# Side-chain changes in a nanobody against 5-hydroxyisourate hydrolase

The target is bacterial 5-hydroxyisourate hydrolase.

Target sequence: MATLTSHTLNGTDGTHAGEIPVTLTNLTTSTVTFTAQMDEGGRLSENIDAKDIDPDAMYELVFDTAGYWAARNMPAAVTQIALRFAMTDPEGAYHMPVILNPNSYSMWTSR

Starting nanobody (the binder), numbered sequentially like the target: QVQLVESGGGLVQAGGSLRLSCAASGYTDSIDLVGWFRQAPGKEREGVAAMMVEDGSTLYADSVKGRFTISRDKGKNTVYLQMDSLKPEDTATYYCAAVDLSDYEKDEFHWGQGTQVTVSS

Computed backbone of the complex, before any changes:
């Protein structure tokens, strides 16, 4: 079983960025693996059965950030963030943290 | 956990320079990003500069770009903010911040106590 985790943080004020819609898609098959929403603390934790992971596929995790900035009356040029990656270990742990700003973001995988 | 102590604030004339330091102690191996925020009286805290620990890449707020420089002494666990061409609008309490993103349950900002910077016209 793979675990996919994420944390969205607001880089403008140093708080958690909660309630952002997210979608994981298998781009190779054009199928949605899951849809979710970041919780109030800006955290995501999803377990994916190893048999449902194609280790050769490209996956895309999309954060729909436009609503988050609109609710704060902050104009933003970055309204969606799409991260493309492989899950080559169907039993792996994948952590995809993002620090959000209205016109930029920072992301890296841990380890 | 991680503890952060800022120093180097003070009073300076417009056009002057200051260098802020942030000494990190405790368990620092999991820190992914270090940076500086500031808060002026009656305003919300705002990000100023950040550096990714792994590759040294940097990000600056537009209001300080070209005037401020973040740097790091890895051997001393110390982060610096060099502030040049200071303006009265830069007057604020400056906070060092560190972000741990290595463990999803422990992802959070760690804050120092703040150091006051006052820029007189």
């Amino acid at each position: 079983m793979a675990t996919l985790t994420s944390h969205t943080l607001n880089g403008t004020d140093g708080t958690h960025a909660g309630e952002i819609p997210v979608t994981l898609t298998n781009l190779t098959t054009s199928t949605v693996t899951f849809t979710a929403q970041m919780d109030e603390g800006g955290r995501l934790s999803e377990n994916i059965d190893a048999k449902d992971i194609d280790p050769d596929a490209m996956y895309e995790l999309v954060f729909d950030t436009a609503g988050y900035w609109a609710a704060r009356n902050m104009p933003a040029a970055v309204t969606q963030i799409a991260l493309r990656f492989a899950m080559t270990d169907p039993e792996g742990a994948y952590h995809m943290p993002v620090i959000l700003n209205p016109n930029s973001y920072s992301m890296w995988t841990s380890r | 956990q991680v503890q952060l102590v800022e120093s180097g604030g003070g009073l300076v004339q417009a056009g002057g320079s200051l260098r802020l330091s942030c000494a990190a102690s405790g368990y620092t191996d999991s820190i992914d990003l270090v940076g500086w925020f500031r808060q002026a009286p009656g305003k919300e805290r705002e990000g100023v500069a950040a550096m990714m620990v792994e590759d040294g890449s940097t990000l600056y707020a537009d209001s300080v770009k070209g005037r401020f420089t973040i740097s790091r002494d890895k051997g001393k666990n110390t982060v610096y903010l060099q502030m040049d061409s200071l303006k009265p609008e830069d007057t604020a309490t400056y906070y060092c911040a560190a972000v741990d993103l290595s463990d999803y349950e422990k992802d959070e900002f760690h804050w120092g106590q703040g150091t006051q910077v006052t820029v007189s016209s």

All structures and binding effects here are computed predictions, not laboratory measurements.

## Design 1: methionine 52 to leucine, aspartate 107 to isoleucine, phenylalanine 109 to threonine

Relative to the starting nanobody, these changes weaken the predicted interaction. Originally, Met52 in CDR2 touches the target's Trp108. In CDR3, Asp107 hydrogen-bonds to the target's His7 and His95, while Phe109 rests against its Leu9 and Gly14. The variant cannot be placed reliably, so losing the polar side chain or the ring is only a possible cause. The starting nanobody remains the parent, the best design so far.

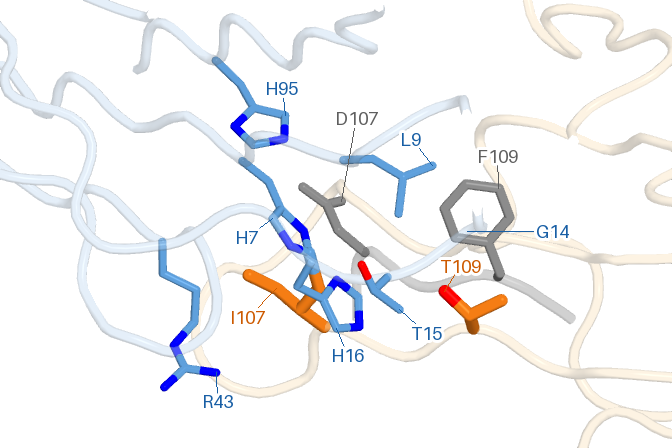
The changes to Ile107 and Thr109 near the target's His7, Leu9 and His95, with old side chains gray, new ones orange and target residues blue. The close-ups each come from a single predicted structure, whose polar contacts are dashed; a bond that most other predictions lack is treated as absent in the text.

## Design 2: aspartate 32 to arginine, leucine 101 to valine, phenylalanine 109 to tyrosine

With these changes, the binder is expected to bind much more tightly. In CDR1, Arg32 still lies against the target's Trp108, though without aspartate's hydrogen bond. In CDR3, Val101 keeps leucine's contacts with the target's Pro97 and Ile99, reaches Trp108 and adds a backbone hydrogen bond to His95. Tyr109 packs as phenylalanine did. Nearby, the binder's Glu108 takes over from Asp107 against the target's His7. No single change can be credited, and all three carry forward.

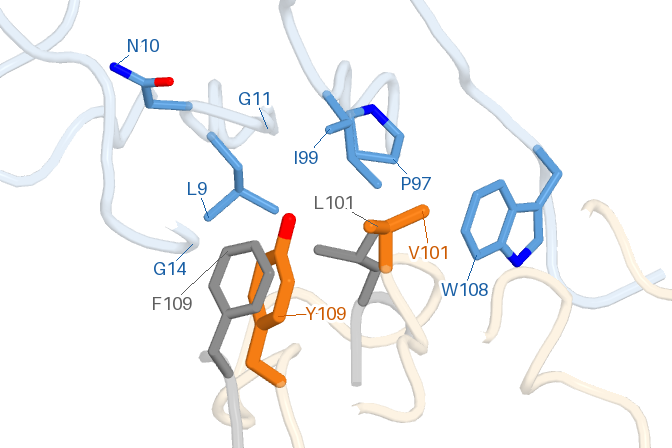
The changes to Val101 and Tyr109 near the target's Leu9, Pro97 and Ile99.

## Design 3: valine 101 to methionine

The binder bearing Met101 is predicted to engage the target far less tightly than the parent does. The longer side chain reaches the target's Leu9 and Val98, but contact with Trp108 and the backbone bond to His95 disappear. The binder's Glu108 also leaves the target's His7, suggesting that methionine unsettles this version of CDR3. Valine stays.

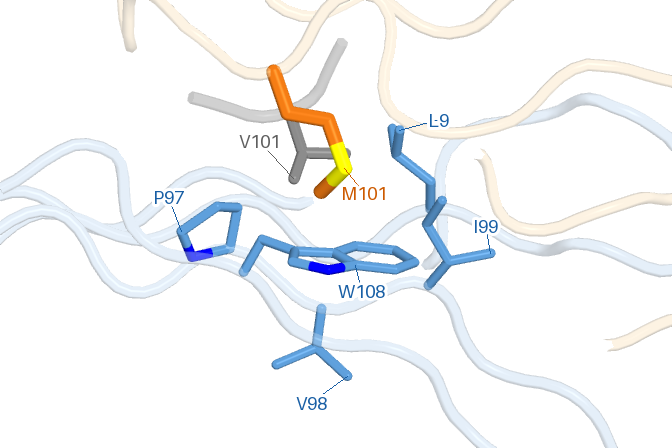
The change to Met101 near the target's Leu9, Pro97 and Ile99.

## Design 4: leucine 33 to tyrosine

In simulations, the Tyr33 variant is predicted to bind less favorably than the parent. This CDR1 position trades contact with the target's Trp108 for Ile99 and Ser106. Meanwhile, the binder's Val101 loses its hold on the target's His95 and Pro97, which may cost more than the ring gains. Leucine stays.

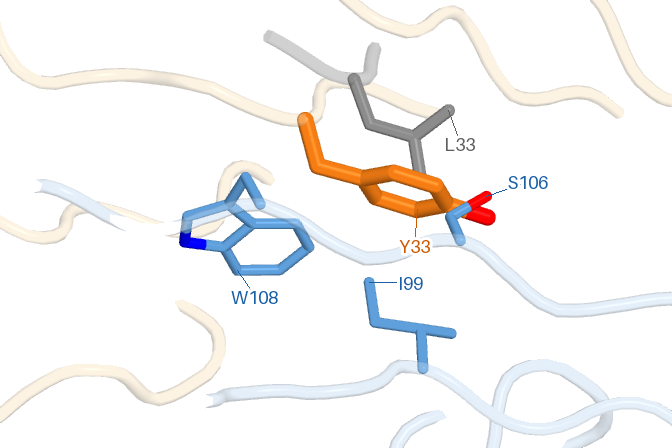
The change to Tyr33 near the target's Ile99, Ser106 and Trp108.

## Design 5: leucine 33 to tyrosine, serine 102 to aspartate, aspartate 107 to asparagine

The predicted hold on the target is neither tighter nor looser. Tyr33 settles as in design 4, and Asp102 in CDR3 only grazes the target's Ser110, where serine packed. The parent's Asp107 has no lasting contact, whereas Asn107 lies against the target's His7 and His95 and makes backbone hydrogen bonds to His7 and Arg43. The two CDR3 changes seem to offset the tyrosine's cost, but the parent is kept.

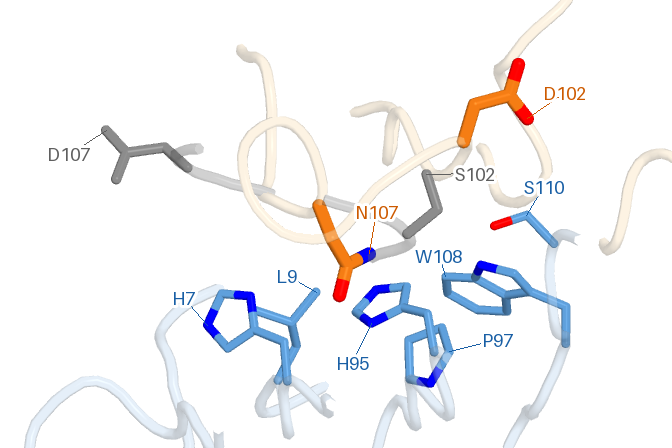
The changes to Asp102 and Asn107 near the target's His7, His95 and Ser110, with the old binder laid onto the new pose.

## Design 6: valine 101 to methionine, serine 102 to aspartate, aspartate 107 to asparagine

Relative to the parent, this combination strengthens the predicted interaction. Met101 now preserves valine's packing against the target's Pro97, Ile99 and Trp108, while Asp102 makes only glancing contact. Asn107 engages as in design 5 and also hydrogen-bonds to the target's His95; its neutral amide can both donate and accept such bonds. Compared with design 3, the changes at 102 and 107 together turn methionine into part of an improvement. All three carry forward.

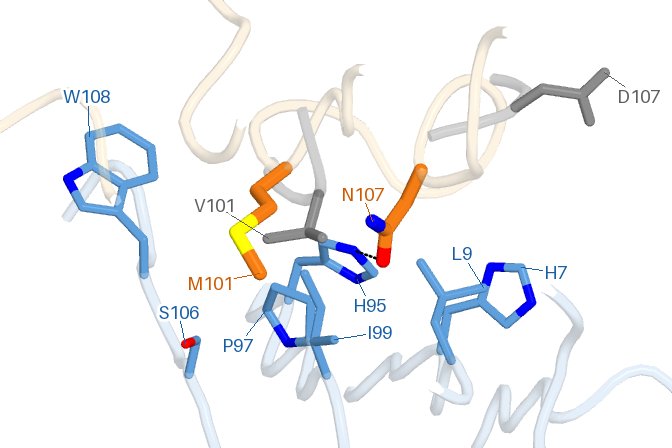
The changes to Met101 and Asn107 near the target's His7, His95, Pro97 and Trp108.

## Design 7: arginine 32 to serine

With Ser32, the binder is expected to bind about as tightly. Serine touches the target's Trp108 as arginine does, and the binder's Asp102 gains a hydrogen bond to the backbone of the target's Ser110. Neither length nor positive charge appears essential at position 32. The parent keeps arginine.

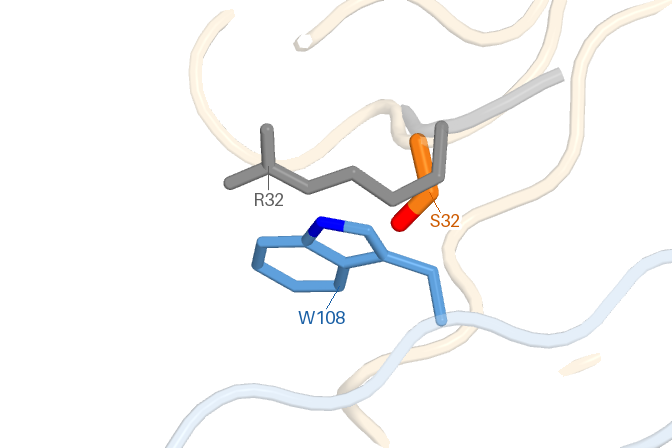
The change to Ser32 beside the target's Trp108.

## Design 8: tyrosine 104 to isoleucine

The binder bearing Ile104 is predicted to engage the target less tightly than the parent does. Tyr104 in CDR3 spreads over the target's strand residues Thr5, Ser6, Arg43, Ser45 and His95. Isoleucine keeps the backbone bond to Arg43 but packs only against Thr5 and His95. A broad ring probably covers this surface better, and tyrosine stays.

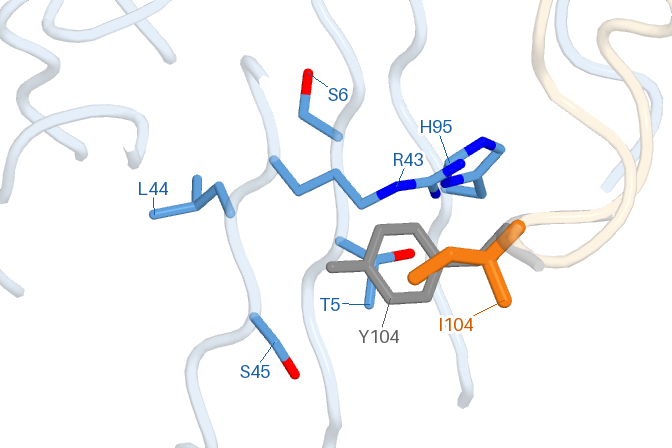
The change to Ile104 near the target's Thr5, Arg43 and His95.

## Design 9: methionine 101 to tyrosine

In the modelled complex, the Tyr101 variant is expected to bind less favorably than the parent. It retains methionine's contacts, adds the target's Met107 and hydrogen-bonds to its Ser106. These gains do not explain the decline, a reminder that more contacts need not mean a better design. Methionine stays.

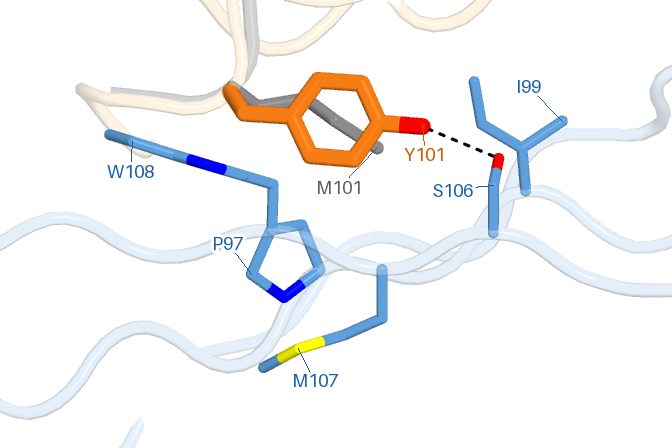
The change to Tyr101 near the target's Ile99, Ser106 and Trp108.

## Design 10: arginine 32 to glutamate, aspartate 103 to serine, asparagine 107 to aspartate

The predicted hold becomes much looser, with no dependable binding arrangement. In the parent, Arg32 meets the target's Trp108, Asp103 in CDR3 only brushes its His95, and Asn107 bonds to that histidine. Restoring a charge at 107 may disturb this pairing, but the effects cannot be separated. None is kept.

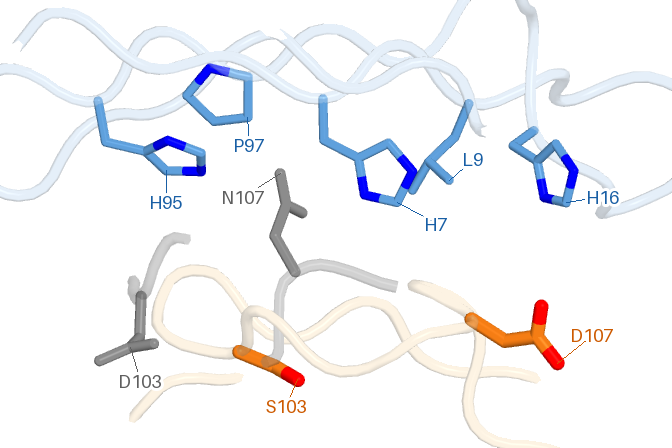
The changes to Ser103 and Asp107 near the target's His7 and His95, with the variant laid onto the parent's pose.

## Design 11: arginine 32 to leucine, tyrosine 104 to leucine, glutamate 108 to asparagine

These changes greatly weaken the predicted interaction and leave the binder's placement uncertain. The parent's Glu108 scarcely reaches the target, so the likelier causes are replacing Arg32 beside the target's Trp108 and removing the broad Tyr104 ring. The parent stands.

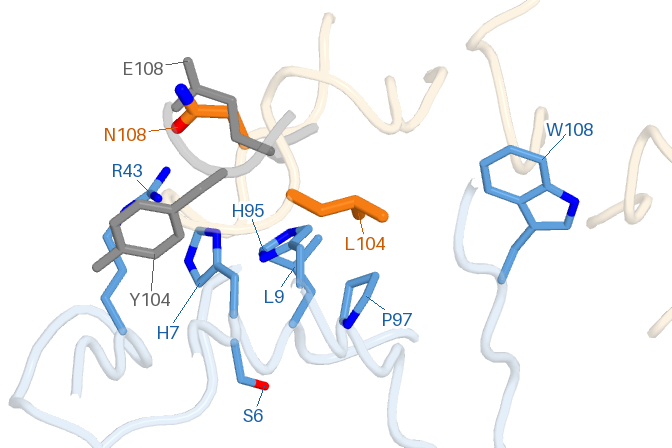
The changes to Leu104 and Asn108 near the target's His7, Arg43 and His95, with the variant laid onto the parent's pose.

## Design 12: arginine 32 to leucine

With Leu32 alone, the binder is expected to bind far less tightly. Leucine still touches the target's Trp108, but the binder's framework Arg45 loses a hydrogen bond to the target's Gly14 backbone, and Tyr104 loses the target's Ser45. These distant losses hardly explain so large a drop. Since serine is tolerated, position 32 may prefer a polar residue. Arginine stays.

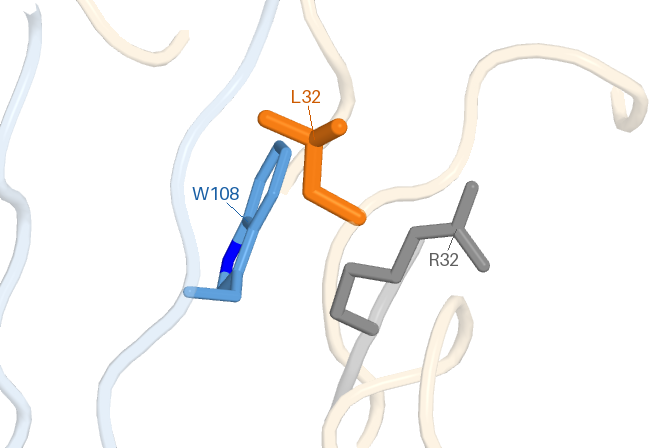
The change to Leu32 beside the target's Trp108.

## Design 13: leucine 33 to tyrosine

The binder bearing Tyr33 is predicted to engage the target more tightly than the parent does. Leucine now touches only the target's Ile99, and tyrosine extends that contact to Ser106. The binder's Val99 also gains the target's Leu9, and Tyr109 bonds to the backbone of its Asn10. Unlike in designs 4 and 5, position 101 holds methionine and gives up nothing, which may be why the ring now helps. Tyr33 carries forward.

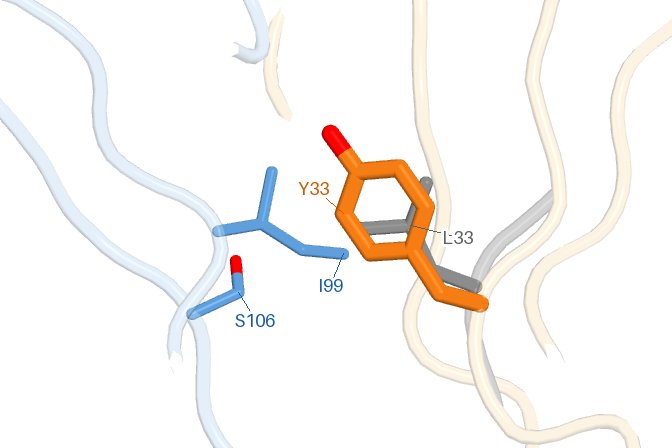
The change to Tyr33 beside the target's Ile99 and Ser106.

## Design 14: valine 99 to leucine, aspartate 102 to glutamine, tyrosine 104 to arginine

In simulations, this variant is predicted to bind far less favorably than the parent and finds no convincing position. The parent's Val99 in CDR3 touches the target's Leu9 and Ile99, while Asp102 now hydrogen-bonds to its Trp108. Arg104 would replace a well-packed ring with a positive charge near the target's Arg43, one plausible cause among the three changes. None is kept.

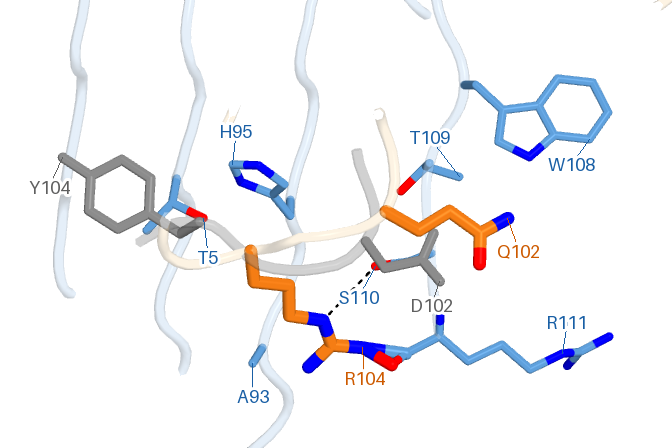
The changes to Gln102 and Arg104 near the target's Thr5, His95 and Trp108.

## Design 15: arginine 32 to tyrosine, asparagine 107 to glutamine, tyrosine 109 to methionine

The predicted hold is much looser, and the new contacts are uncertain. Tyr32 puts a ring where arginine meets the target's Trp108. Glutamine may overshoot the target's His95, Asn107's partner, while Met109 lacks the ring that covers the target's Leu9 and Gly14. The parent stands.

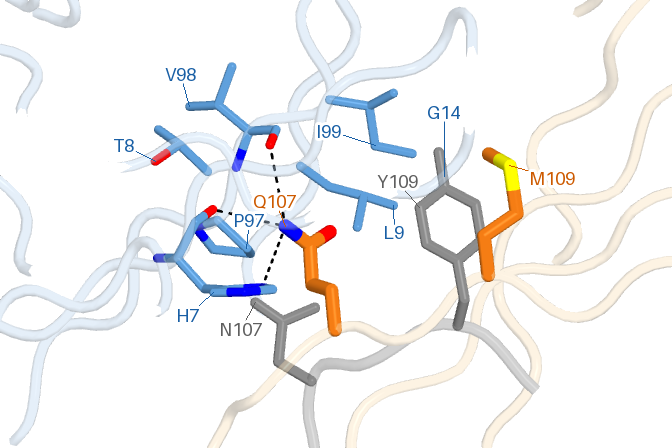
The changes to Gln107 and Met109 near the target's His7, Leu9 and Gly14.

## Design 16: tyrosine 33 to aspartate, asparagine 107 to alanine, tyrosine 109 to phenylalanine

Relative to the parent, these changes make the predicted interaction much weaker, with no trustworthy pose. Asp33 would bring charge to the target's hydrophobic Ile99. Ala107 and Phe109 lack the groups that bond to the target's His95 and Asn10 backbone, respectively. Any of these could contribute, and none is kept.

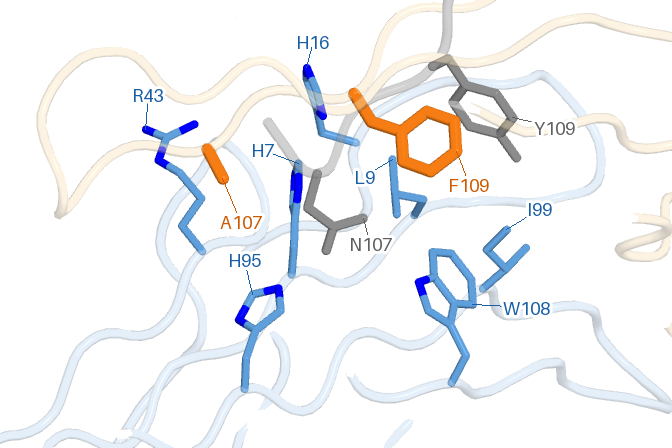
The changes to Ala107 and Phe109 near the target's His7, Leu9 and His95.

## Design 17: arginine 32 to glycine, tyrosine 33 to aspartate, valine 99 to leucine

With these changes, the binder is expected to bind far less tightly, and its placement is again unresolved. Gly32 has no side chain to offer the target's Trp108. Asp33 and Leu99 both replace residues touching the target's Ile99, so added charge or crowding could be responsible. The parent stands.

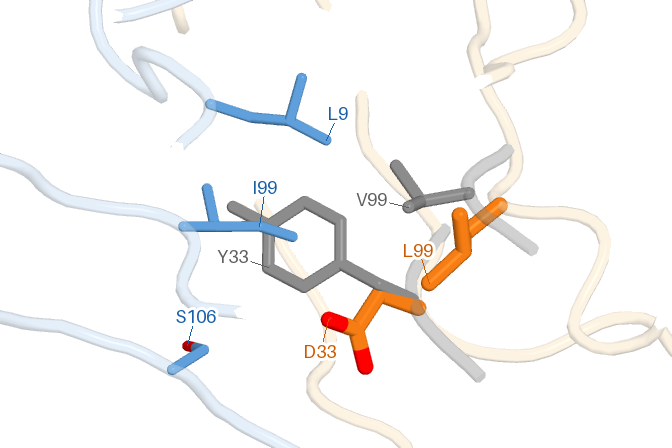
The changes to Asp33 and Leu99 near the target's Leu9, Ile99 and Ser106, with the variant laid onto the parent's pose.

## Design 18: arginine 32 to tyrosine, glutamate 54 to phenylalanine, tyrosine 104 to asparagine

This binder is predicted to engage the target far less tightly than the parent does. Tyr32 still meets the target's Trp108, but Phe54 in CDR2 loses glutamate's contact with it. Asn104 leaves the strands that tyrosine covered, and the binder's Val99 and Met101 both lose the target's Ile99, suggesting a shifted CDR3. None of the changes is kept.

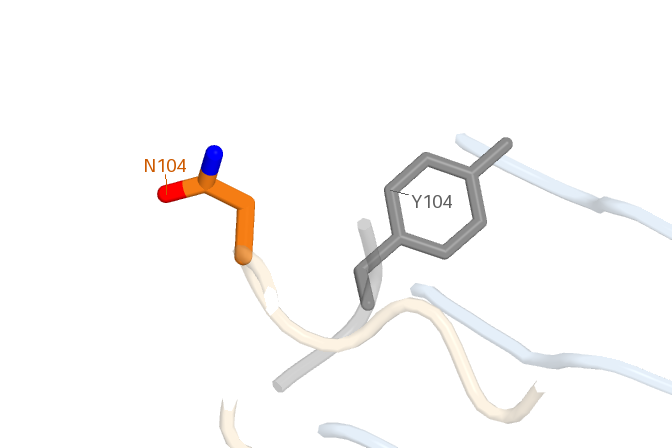
The change to Asn104, with the old binder laid onto the new pose and no target residue close enough to draw.

## Design 19: tyrosine 104 to aspartate

In simulations, the Asp104 variant is predicted to bind far less favorably than the parent. Despite the chance to pair with the target's Arg43, aspartate makes no lasting contact, and the binder's Val99 and Met101 again lose the target's Ile99. This change alone reproduces much of design 18's disruption, suggesting that the ring anchors the loop. Tyrosine stays.

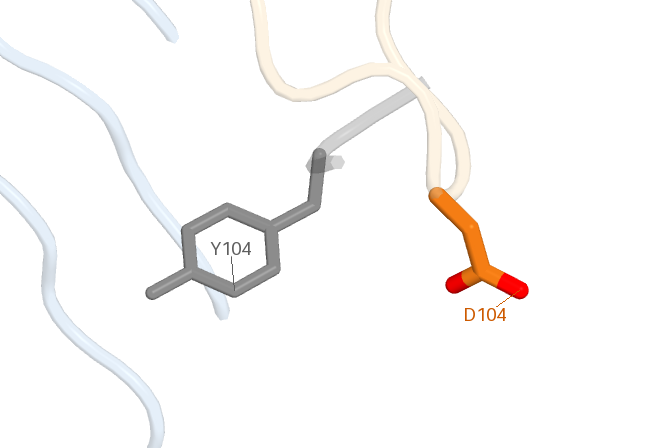
The change to Asp104, with the old binder laid onto the new pose and no target residue close enough to draw.

## The best design and what the target favors

Design 13 is the best overall, with a confidently modelled interface and far stronger predicted binding than the start. It carries Arg32, Tyr33, Met101, Asp102, Asn107 and Tyr109.

Final sequence: QVQLVESGGGLVQAGGSLRLSCAASGYTDSIRYVGWFRQAPGKEREGVAAMMVEDGSTLYADSVKGRFTISRDKGKNTVYLQMDSLKPEDTATYYCAAVDMDDYEKNEYHWGQGTQVTVSS

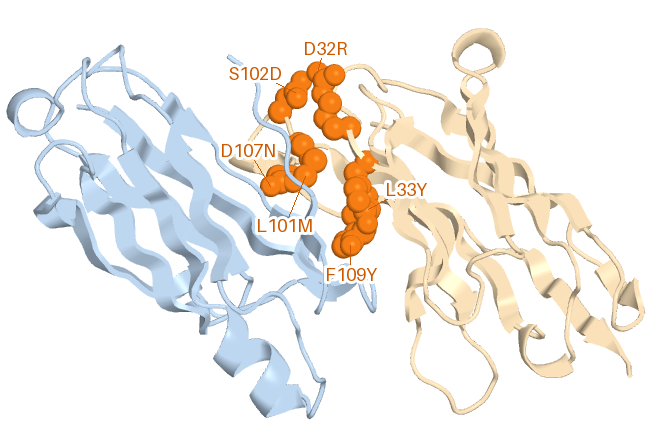
The final complex, with the target pale blue, the binder pale orange and side chains that differ from the start as orange spheres.

The predictions favor a binder led by CDR3. They call for tyrosine at 104, across the target's strands around Arg43 and His95, and a short, neutral amide at 107 beside its His7 and His95. They also favor Tyr109 over the target's Leu9 and Gly14, although the choices at 107 and 109 were never tested singly. The binder's framework residues Phe37, Arg45, Gly47 and Trp111 hold the target's Thr12 to Gly14 stretch and were never varied.

Around the target's Ile99, the predictions favor hydrophobic packing from the binder's Val99, Met101 and Tyr33. This preference depends on context: methionine does well only alongside Asp102 and Asn107, and Tyr33 helps only once all three are present. Beside the target's Trp108, binder position 32 accepts polar arginine or serine. The changes to avoid are leucine at 32, tyrosine at 101 and loss of the ring at 104.